Mutations in a nanobody directed against an ASCH domain protein from Fumia xinanensis

The target was an ASCH domain-containing protein from Fumia xinanensis, and the sequence used may represent a single domain of it.

Target sequence: MKTIEMHLLPAPFEQIKSGKKQIEIRLYDEKRRKICVGDTIVFSKLPHKTEQLTTVVTDLSCFPTFRMLLEAFPAEQFGFENVTMEEMLEEIYEIYPCERERQWGVLSIHLKCE

The binder was a nanobody (VHH) of 125 residues. Residues were numbered sequentially along each chain, without an antibody numbering scheme.

Starting nanobody sequence: DVQLVESGGGLVNPGGSLRLSCAASGRVSDKNAYGWFRQAPGKEREFVVAINSEGETYDAVSLEGRFTISRDNAKNTVYLQINSLRPEDTAVYYCASAEDTGDDYYRPREYFAYWGQGTLVTVSS

In silico complex, binder last:
């Protein structure tokens, strides 16, 4: 079991803090490949990192694409409400380039706040 | 804190090229990431390009390679090369910086903690 430092944009930070969102989505890059179930993730709120949120990893799943990941779990658990699959993907691709999705694949990180 | 000062803006003809500079000072390190954003009149500030601490670049999906970022760590300076200028490129261009988190988050403006005052690029119609 180890402690991992990660960062969140303001909206998803508040959603995890409030319990509205339980699944964080990331590229399955070299840093994310080191995450294990039972690890602690401390999230700092971007951009100033003055606020932190401590979480425990409860589950991990890998997918080739964000679409497959979003199909695997209820949209509410990602913090999406009343949006289509296409709208969710559009929002995600504003953050993560399609080229990186193809290079790394994607990871669902299931979190419980402490 | 990091201070950022953009320069190189001005009036240019369509089809021309322009190189913007961003001088970084203060608590600068090689671990910084830098980005360029722009804001056209009446529009929201939008992402243009970014470069991470390892030199990898990230482009706006819609801008198709006309904008190239580079960095010179010895001079603490970041550049934006703009080619094939069009009237719709008219905007105030902002340099931004943050300590690189390694999270591929460089497109949202909320990633960046420090911002320059901007330099105006006007492309004649």
């Amino acid at each position: 079991m180890k402690t991992i430092e990660m960062h969140l944009l303001p909206a998803p930070f508040e959603q995890i803090k409030s319990g509205k969102k339980q699944i964080e989505i990331r590229l399955y890059d070299e840093k994310r490949r080191k995450i294990c179930v039972g690890d602690t993730i401390v999230f700092s709120k971007l951009p100033h990192k003055t606020e932190q949120l401590t979480t425990v990893v409860t589950d991990l799943s890998c997918f080739p694409t964000f679409r497959m990941l979003l199909e695997a779990f209820p949209a509410e658990q990602f913090g999406f409400e009343n949006v289509t699959m296409e709208e969710m993907l559009e929002e995600i691709y504003e953050i993560y380039p399609c080229e990186r999705e193809r290079q790394w694949g994607v990871l669902s990180i299931h979190l419980k706040c402490e | 804190d990091v201070q950022l000062v953009e320069s190189g803006g001005g009036l240019v003809n369509p089809g021309g090229s322009l190189r913007l500079s961003c001088a970084a000072s203060g608590r600068v390190s090689d671990k910084n990431a830098y980005g360029w954003f722009r804001q056209a009149p009446g529009k929201e500030r939008e992402f243009v390009v970014a470069i991470n601490s390892e030199g990898e670049t990230y482009d706006a999906v819609s801008l198709e390679g006309r904008f190239t970022i580079s960095r010179d760590n010895a001079k603490n300076t970041v550049y934006l090369q703009i080619n094939s200028l069009r009237p719709e490129d008219t905007a105030v261009y902002y340099c931004a910086s943050a300590e690189d988190t390694g999270d591929d988050y460089y497109r949202p403006r909320e990633y960046f903690a420090y911002w320059g005052q901007g330099t105006l690029v006007t492309v004649s119609s």

The site on the target included strand residues (His7, Leu8, Glu24, Arg26, Leu27), helical residues (Pro10, Glu94, Ile95, Arg100) and loop residues (Leu9, Leu46, Pro47, His48, Lys49, Tyr96, Pro97). The starting nanobody met it mostly through CDR3, while Glu56 and Tyr58 of CDR2 touched the target around Arg100. All structures and changes in binding described here were computed predictions, and none was measured experimentally. Each design added one mutation to the best design so far and was compared with it.

Design 1. R107I replaced a CDR3 arginine that formed a hydrogen bond to the backbone of target Tyr93. The design ranked far worse and was not kept. The complex could no longer be modelled with confidence, so no new contacts could be assigned. Isoleucine is short, branched and unable to donate a side-chain hydrogen bond, and the loss of the arginine's long polar reach was a plausible cause.

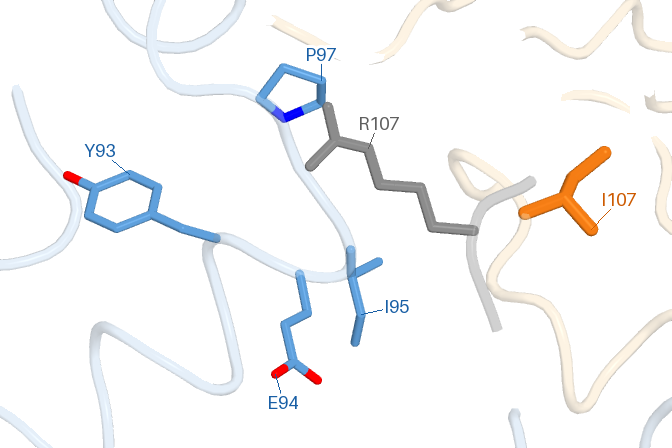
R107I is shown with target Tyr93, Glu94, Ile95 and Pro97, with the old side chain in gray, the new one in orange and target residues in blue, as in all close-ups. Only one of the repeated predictions is pictured each time, with dashes for its possible hydrogen bonds; some don't hold up in repeat predictions, and the text doesn't count them.

Design 2. D103G removed the side chain of a CDR3 aspartate that hydrogen-bonded to target His7 and formed salt bridges with Arg26 and Arg32. Computed binding went down sharply, and the mutation was discarded. Gly103 held no stable contact with the target. Nearby, binder Tyr105 gained packing against Leu8 but lost its hydrogen bond to the His7 backbone. The carboxylate probably both complemented this basic patch and helped to position the surrounding loop.

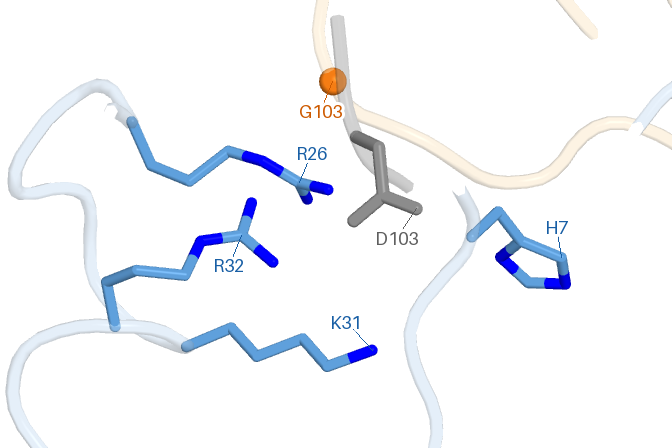
D103G is shown with target His7, Arg26, Lys31 and Arg32.

Design 3. D103Y put a large aromatic residue in place of the same aspartate, the partner of target His7, Arg26 and Arg32. This design was a much poorer predicted binder, and the starting nanobody remained the best design so far. No reliable binding arrangement was obtained. Tyrosine can form hydrogen bonds, but it lacks the negative charge and may have been too bulky for a space suited to a small carboxylate.

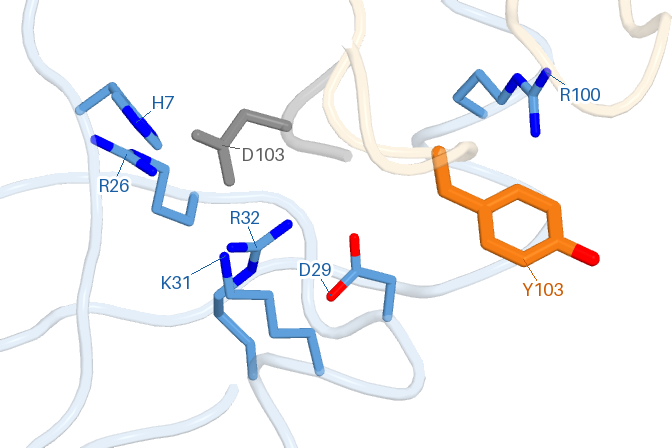
D103Y, overlaid on the pose of the earlier design, is shown with target His7, Arg26, Asp29, Lys31, Arg32 and Arg100.

Design 4. E110N exchanged a CDR3 glutamate that lay against target Pro10 for a shorter, neutral amide. The mutation was predicted to be harmless but offered no advantage, and it was not carried forward. Asn110 still touched Pro10, and binder Thr101 gained a backbone hydrogen bond with target Lys31. The glutamate had no salt bridge to lose, which may explain why its charge was dispensable.

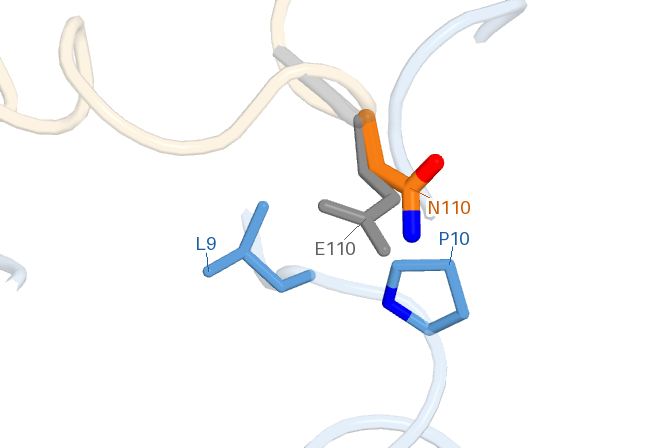
E110N is shown with target Leu9 and Pro10.

Design 5. D104Y altered a CDR3 aspartate that packed against target Leu27 and Tyr96 and sat close to the like charge of Asp29. The design was predicted to bind more tightly and became the best design so far. Tyr104 kept the contact with Tyr96, though not that with Leu27, and the unfavorable pairing with Asp29 was gone. An aromatic ring was probably a better neighbor for Tyr96 than a carboxylate, and relief of charge repulsion may also have contributed.

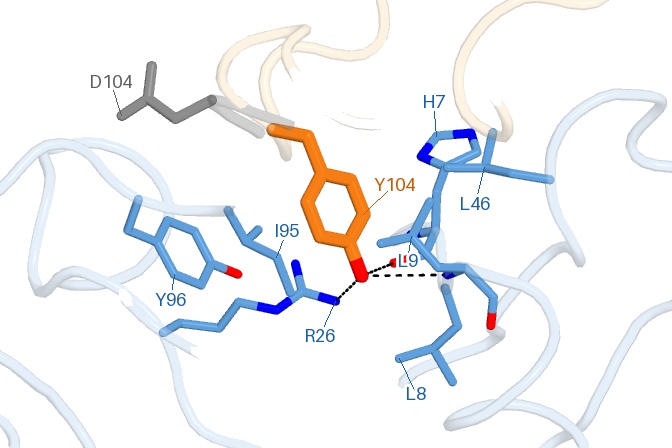
D104Y is shown with target His7, Leu8, Leu9, Arg26, Leu46, Ile95 and Tyr96.

Design 6. P108F, made in the D104Y background, replaced a CDR3 proline that rested on target Leu9. Computed binding went up by a large margin, and this double mutant became the best design so far. Phe108 retained Leu9 and extended to the helical residues Glu94 and Ile95. Elsewhere, binder Tyr104 gained packing on Pro97 and a hydrogen bond to Arg100, while binder Asp103 lost its salt bridge with Arg32. The phenyl ring probably covered hydrophobic surface between Leu9 and Ile95 that proline could not reach. Removing the proline may also have let the loop settle differently.

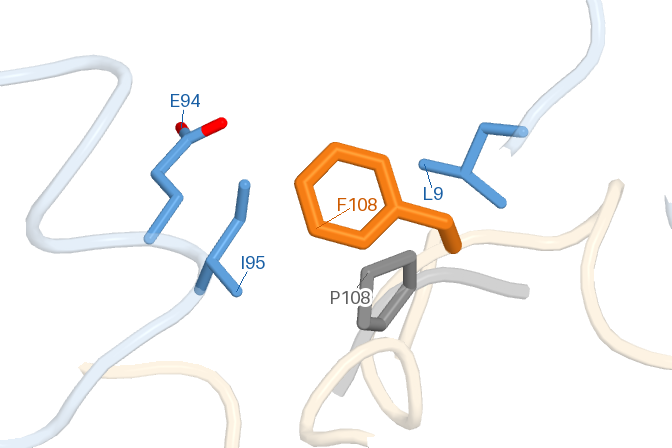
P108F is shown with target Leu9, Glu94 and Ile95.

Design 7. A113Y enlarged a CDR3 alanine that contacted Pro47 in a target loop. The design ranked worse than the double mutant and was set aside. Tyr113 touched His48 as well as Pro47, so the wider contact brought no predicted benefit. A rigid ring may have been awkward to accommodate against this loop, although the contacts themselves showed no clear defect.

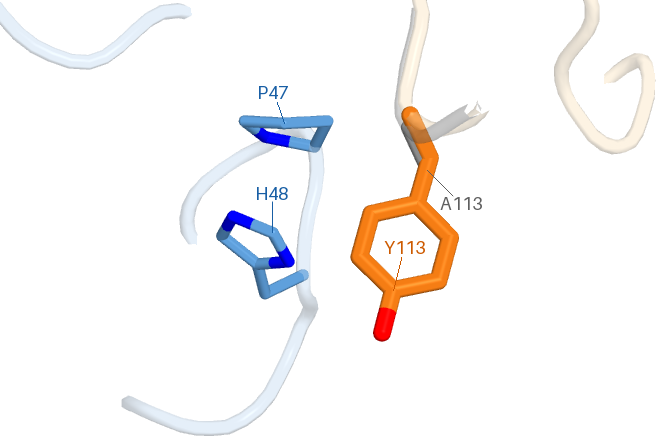
A113Y is shown with target Pro47 and His48.

Design 8. E110V placed a small hydrophobic residue where the binder's glutamate touched target Pro10. The resulting nanobody was predicted to bind much more weakly, and Glu110 was retained. Val110 still packed against Pro10, so the contacts did not account for the drop. Loss of charge was an unlikely cause, since asparagine had been tolerated in the earlier background. One possibility was that the β-branched valine disfavored the local conformation of CDR3.

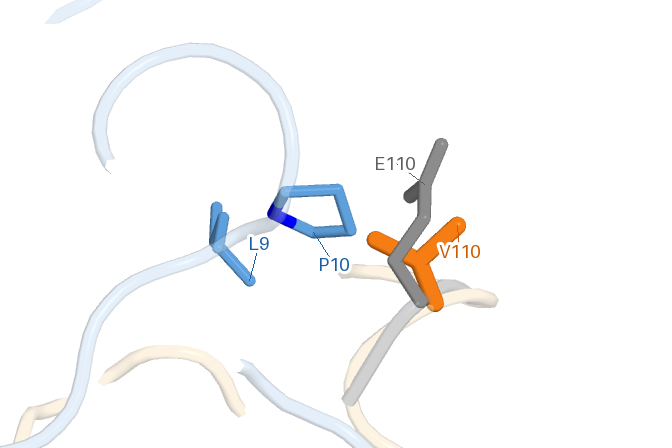
E110V is shown with target Leu9 and Pro10.

Design 9. D103P replaced the binder aspartate that, in the double mutant, hydrogen-bonded to target His7 and paired with Arg26. The mutation was predicted to be very harmful and was not adopted. Pro103 made no persistent contact with the target. Binder Thr101 gained packing on Lys49, but the salt bridge between Glu56 of CDR2 and target Arg100 was lost. Glycine, tyrosine and proline differ widely in size and flexibility, so their shared outcome pointed to the missing carboxylate as the main cause.

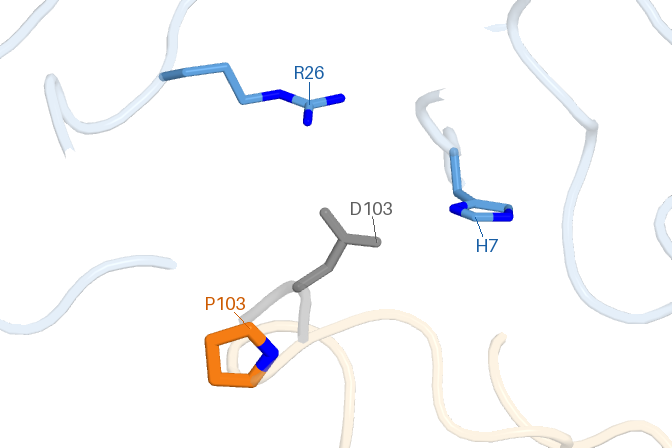
D103P is shown with target His7 and Arg26.

Design 10. E110Y introduced an aromatic ring in place of the binder glutamate next to target Pro10. Computed binding was essentially unchanged, and the double mutant remained the best design so far. Tyr110 packed on Pro10 and found no further partner. The position thus accepted glutamate, asparagine and tyrosine, all of which have a polar end and lack β-branching. Either feature could have set them apart from valine.

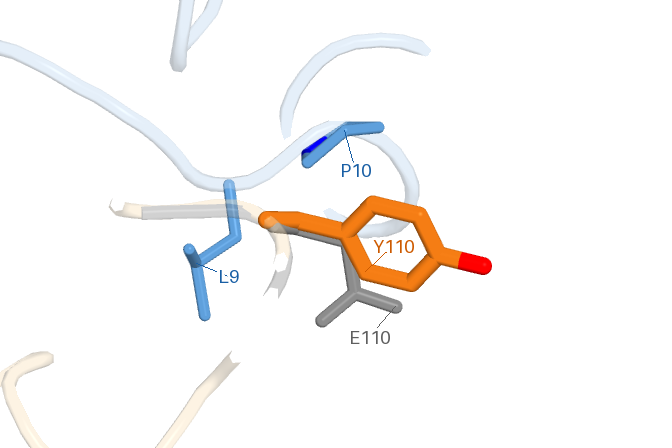
E110Y is shown with target Leu9 and Pro10.

Design 11. Y104D restored the original aspartate while Phe108 stayed in place. In the double mutant, binder Tyr104 packed against target Leu27, Ile95, Tyr96, Pro97 and Arg100 and also hydrogen-bonded to Arg100. The revertant was a poorer predicted binder, so the tyrosine was kept. Asp104 formed a salt bridge with Arg100, but its packing shrank to Tyr96 alone. The ion pair apparently could not make up for the surface covered by the ring, and tyrosine was favored whether position 108 held proline or phenylalanine.

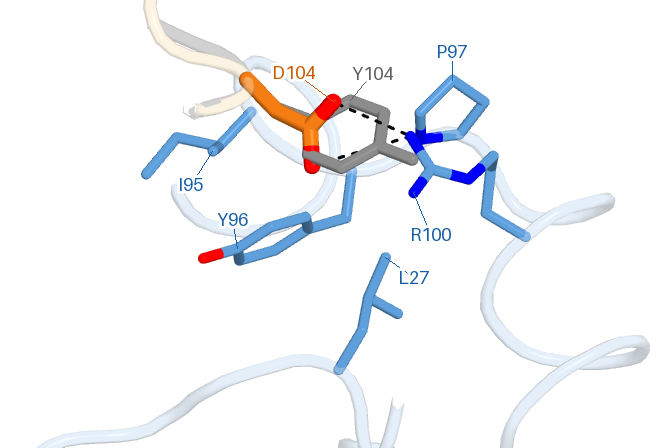
Y104D is shown with target Leu27, Ile95, Tyr96, Pro97 and Arg100.

Design 12. F112Q substituted a polar amide for a CDR3 phenylalanine that only grazed target Pro47. The design ranked far worse and was dropped. Its position on the target could not be predicted with confidence. So slight a contact was unlikely to explain the effect, and the phenylalanine may instead have supported the shape of CDR3 by packing within the nanobody.

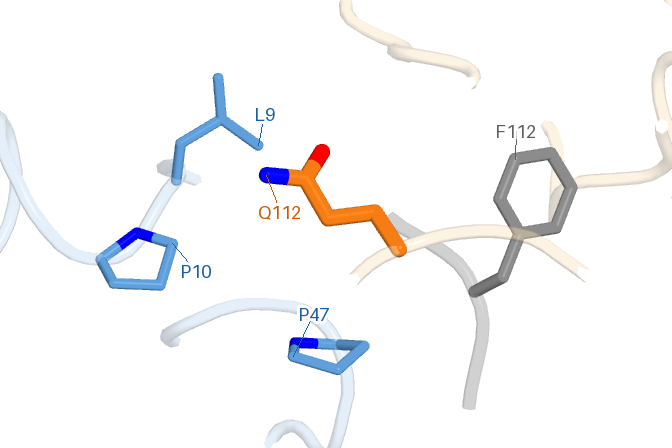
F112Q is shown with target Leu9, Pro10 and Pro47.

Design 13. F108W enlarged the binder ring that lay against target Leu9, Glu94 and Ile95. Computed binding fell steeply, and Phe108 was retained. Trp108 made only a marginal contact with Glu94 and no longer packed on Leu9 or Ile95, while binder Tyr104 lost its contact with Pro97. The indole was probably too large to sit where the phenyl ring had. Together with the result for proline, this suggested a narrow preference for size and shape.

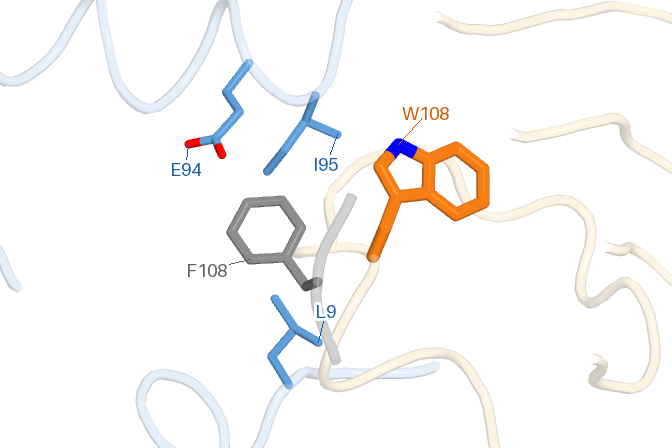
F108W is shown with target Leu9, Glu94 and Ile95.

Design 14. F112W made the same aromatic enlargement at the binder phenylalanine that brushed target Pro47. The design ranked about level with the double mutant and did not replace it. Trp112 likewise made only slight contact with Pro47. Tolerance of tryptophan but not glutamine was consistent with a structural role that either large aromatic residue could fill.

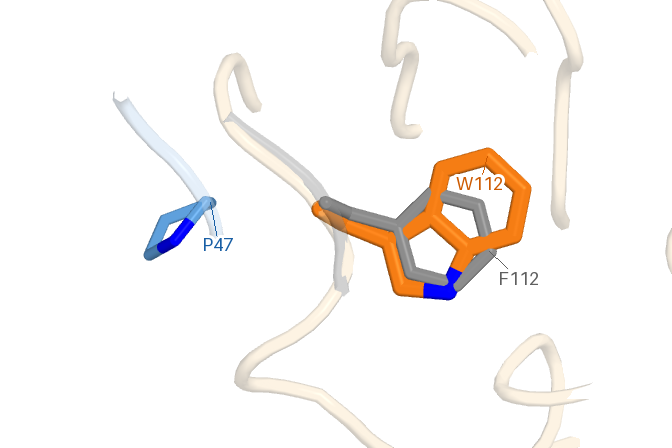
F112W is shown with target Pro47.

Design 15. A113M gave a long, flexible side chain to the binder position where alanine met target Pro47. The mutation was predicted to be neutral and was not carried forward. Met113 packed on Pro47 and His48, as tyrosine had, but without the penalty. Its flexibility may have allowed it to adapt to the target loop, while the added contact with His48 appeared to be worth little.

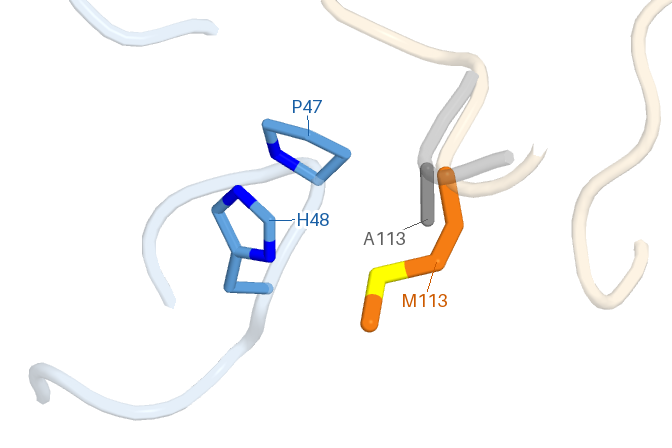
A113M is shown with target Pro47 and His48.

Design 16. A113H placed an imidazole ring at the same alanine beside target Pro47. This design was predicted to bind far more weakly, and the alanine stayed. His113 packed against target His48 and formed a hydrogen bond with it, but the Pro47 contact was lost. Moving off Pro47 may have added to the cost of fitting a ring here, which would explain why histidine fared worse than tyrosine.

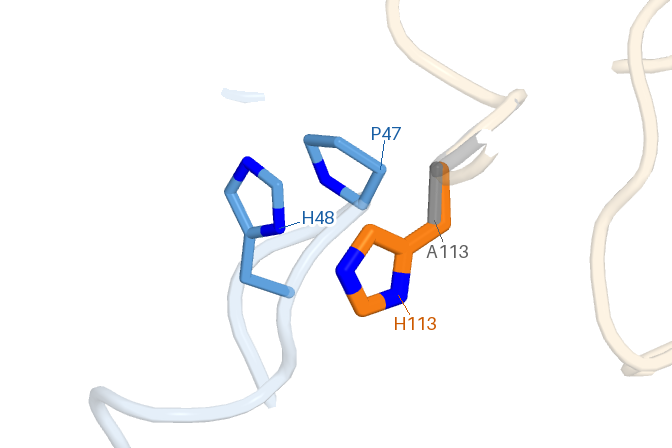
A113H is shown with target Pro47 and His48.

The best design overall was design 6, which carried D104Y and P108F. It ranked far better than the starting nanobody, and its interface was predicted with confidence.

Final nanobody sequence: DVQLVESGGGLVNPGGSLRLSCAASGRVSDKNAYGWFRQAPGKEREFVVAINSEGETYDAVSLEGRFTISRDNAKNTVYLQINSLRPEDTAVYYCASAEDTGDYYYRFREYFAYWGQGTLVTVSS

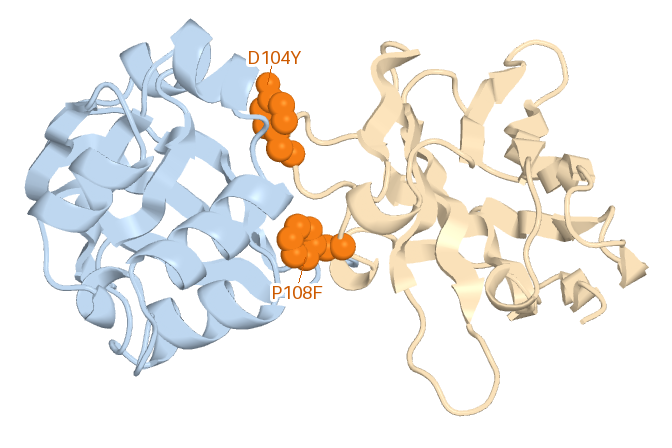
The whole final complex is shown with the target in pale blue, the binder in pale orange and the side chains that differ from the start as orange spheres.

Taken together, the predictions favored a CDR3 that combined polar anchors with well-fitted aromatic rings. On the polar side, they favored aspartate at binder position 103, facing target His7 and Arg26, and arginine at 107, which hydrogen-bonded to the Glu94 backbone in the final model. The preferred rings were tyrosine at 104, spread over target Leu27, Ile95 to Pro97 and Arg100, and phenylalanine at 108, against Leu9, Glu94 and Ile95. Position 112 appeared to need a large aromatic residue despite its minimal contact. Binder Tyr105, Tyr111 and Thr101 also contacted the target, and Glu56 and Glu99 formed salt bridges with Arg100 and Lys49, but none of these was tested by mutation.

The predictions argued against removing the carboxylate at 103 and against isoleucine at 107, aspartate at 104, tryptophan at 108, valine at 110 and glutamine at 112. At 113, alanine or flexible methionine suited the target's Pro47 loop better than tyrosine or histidine. Added bulk was predicted to help only where it fitted the surface around Leu9, Ile95 and Tyr96, and it brought no gain beside Pro10, Pro47 or His48.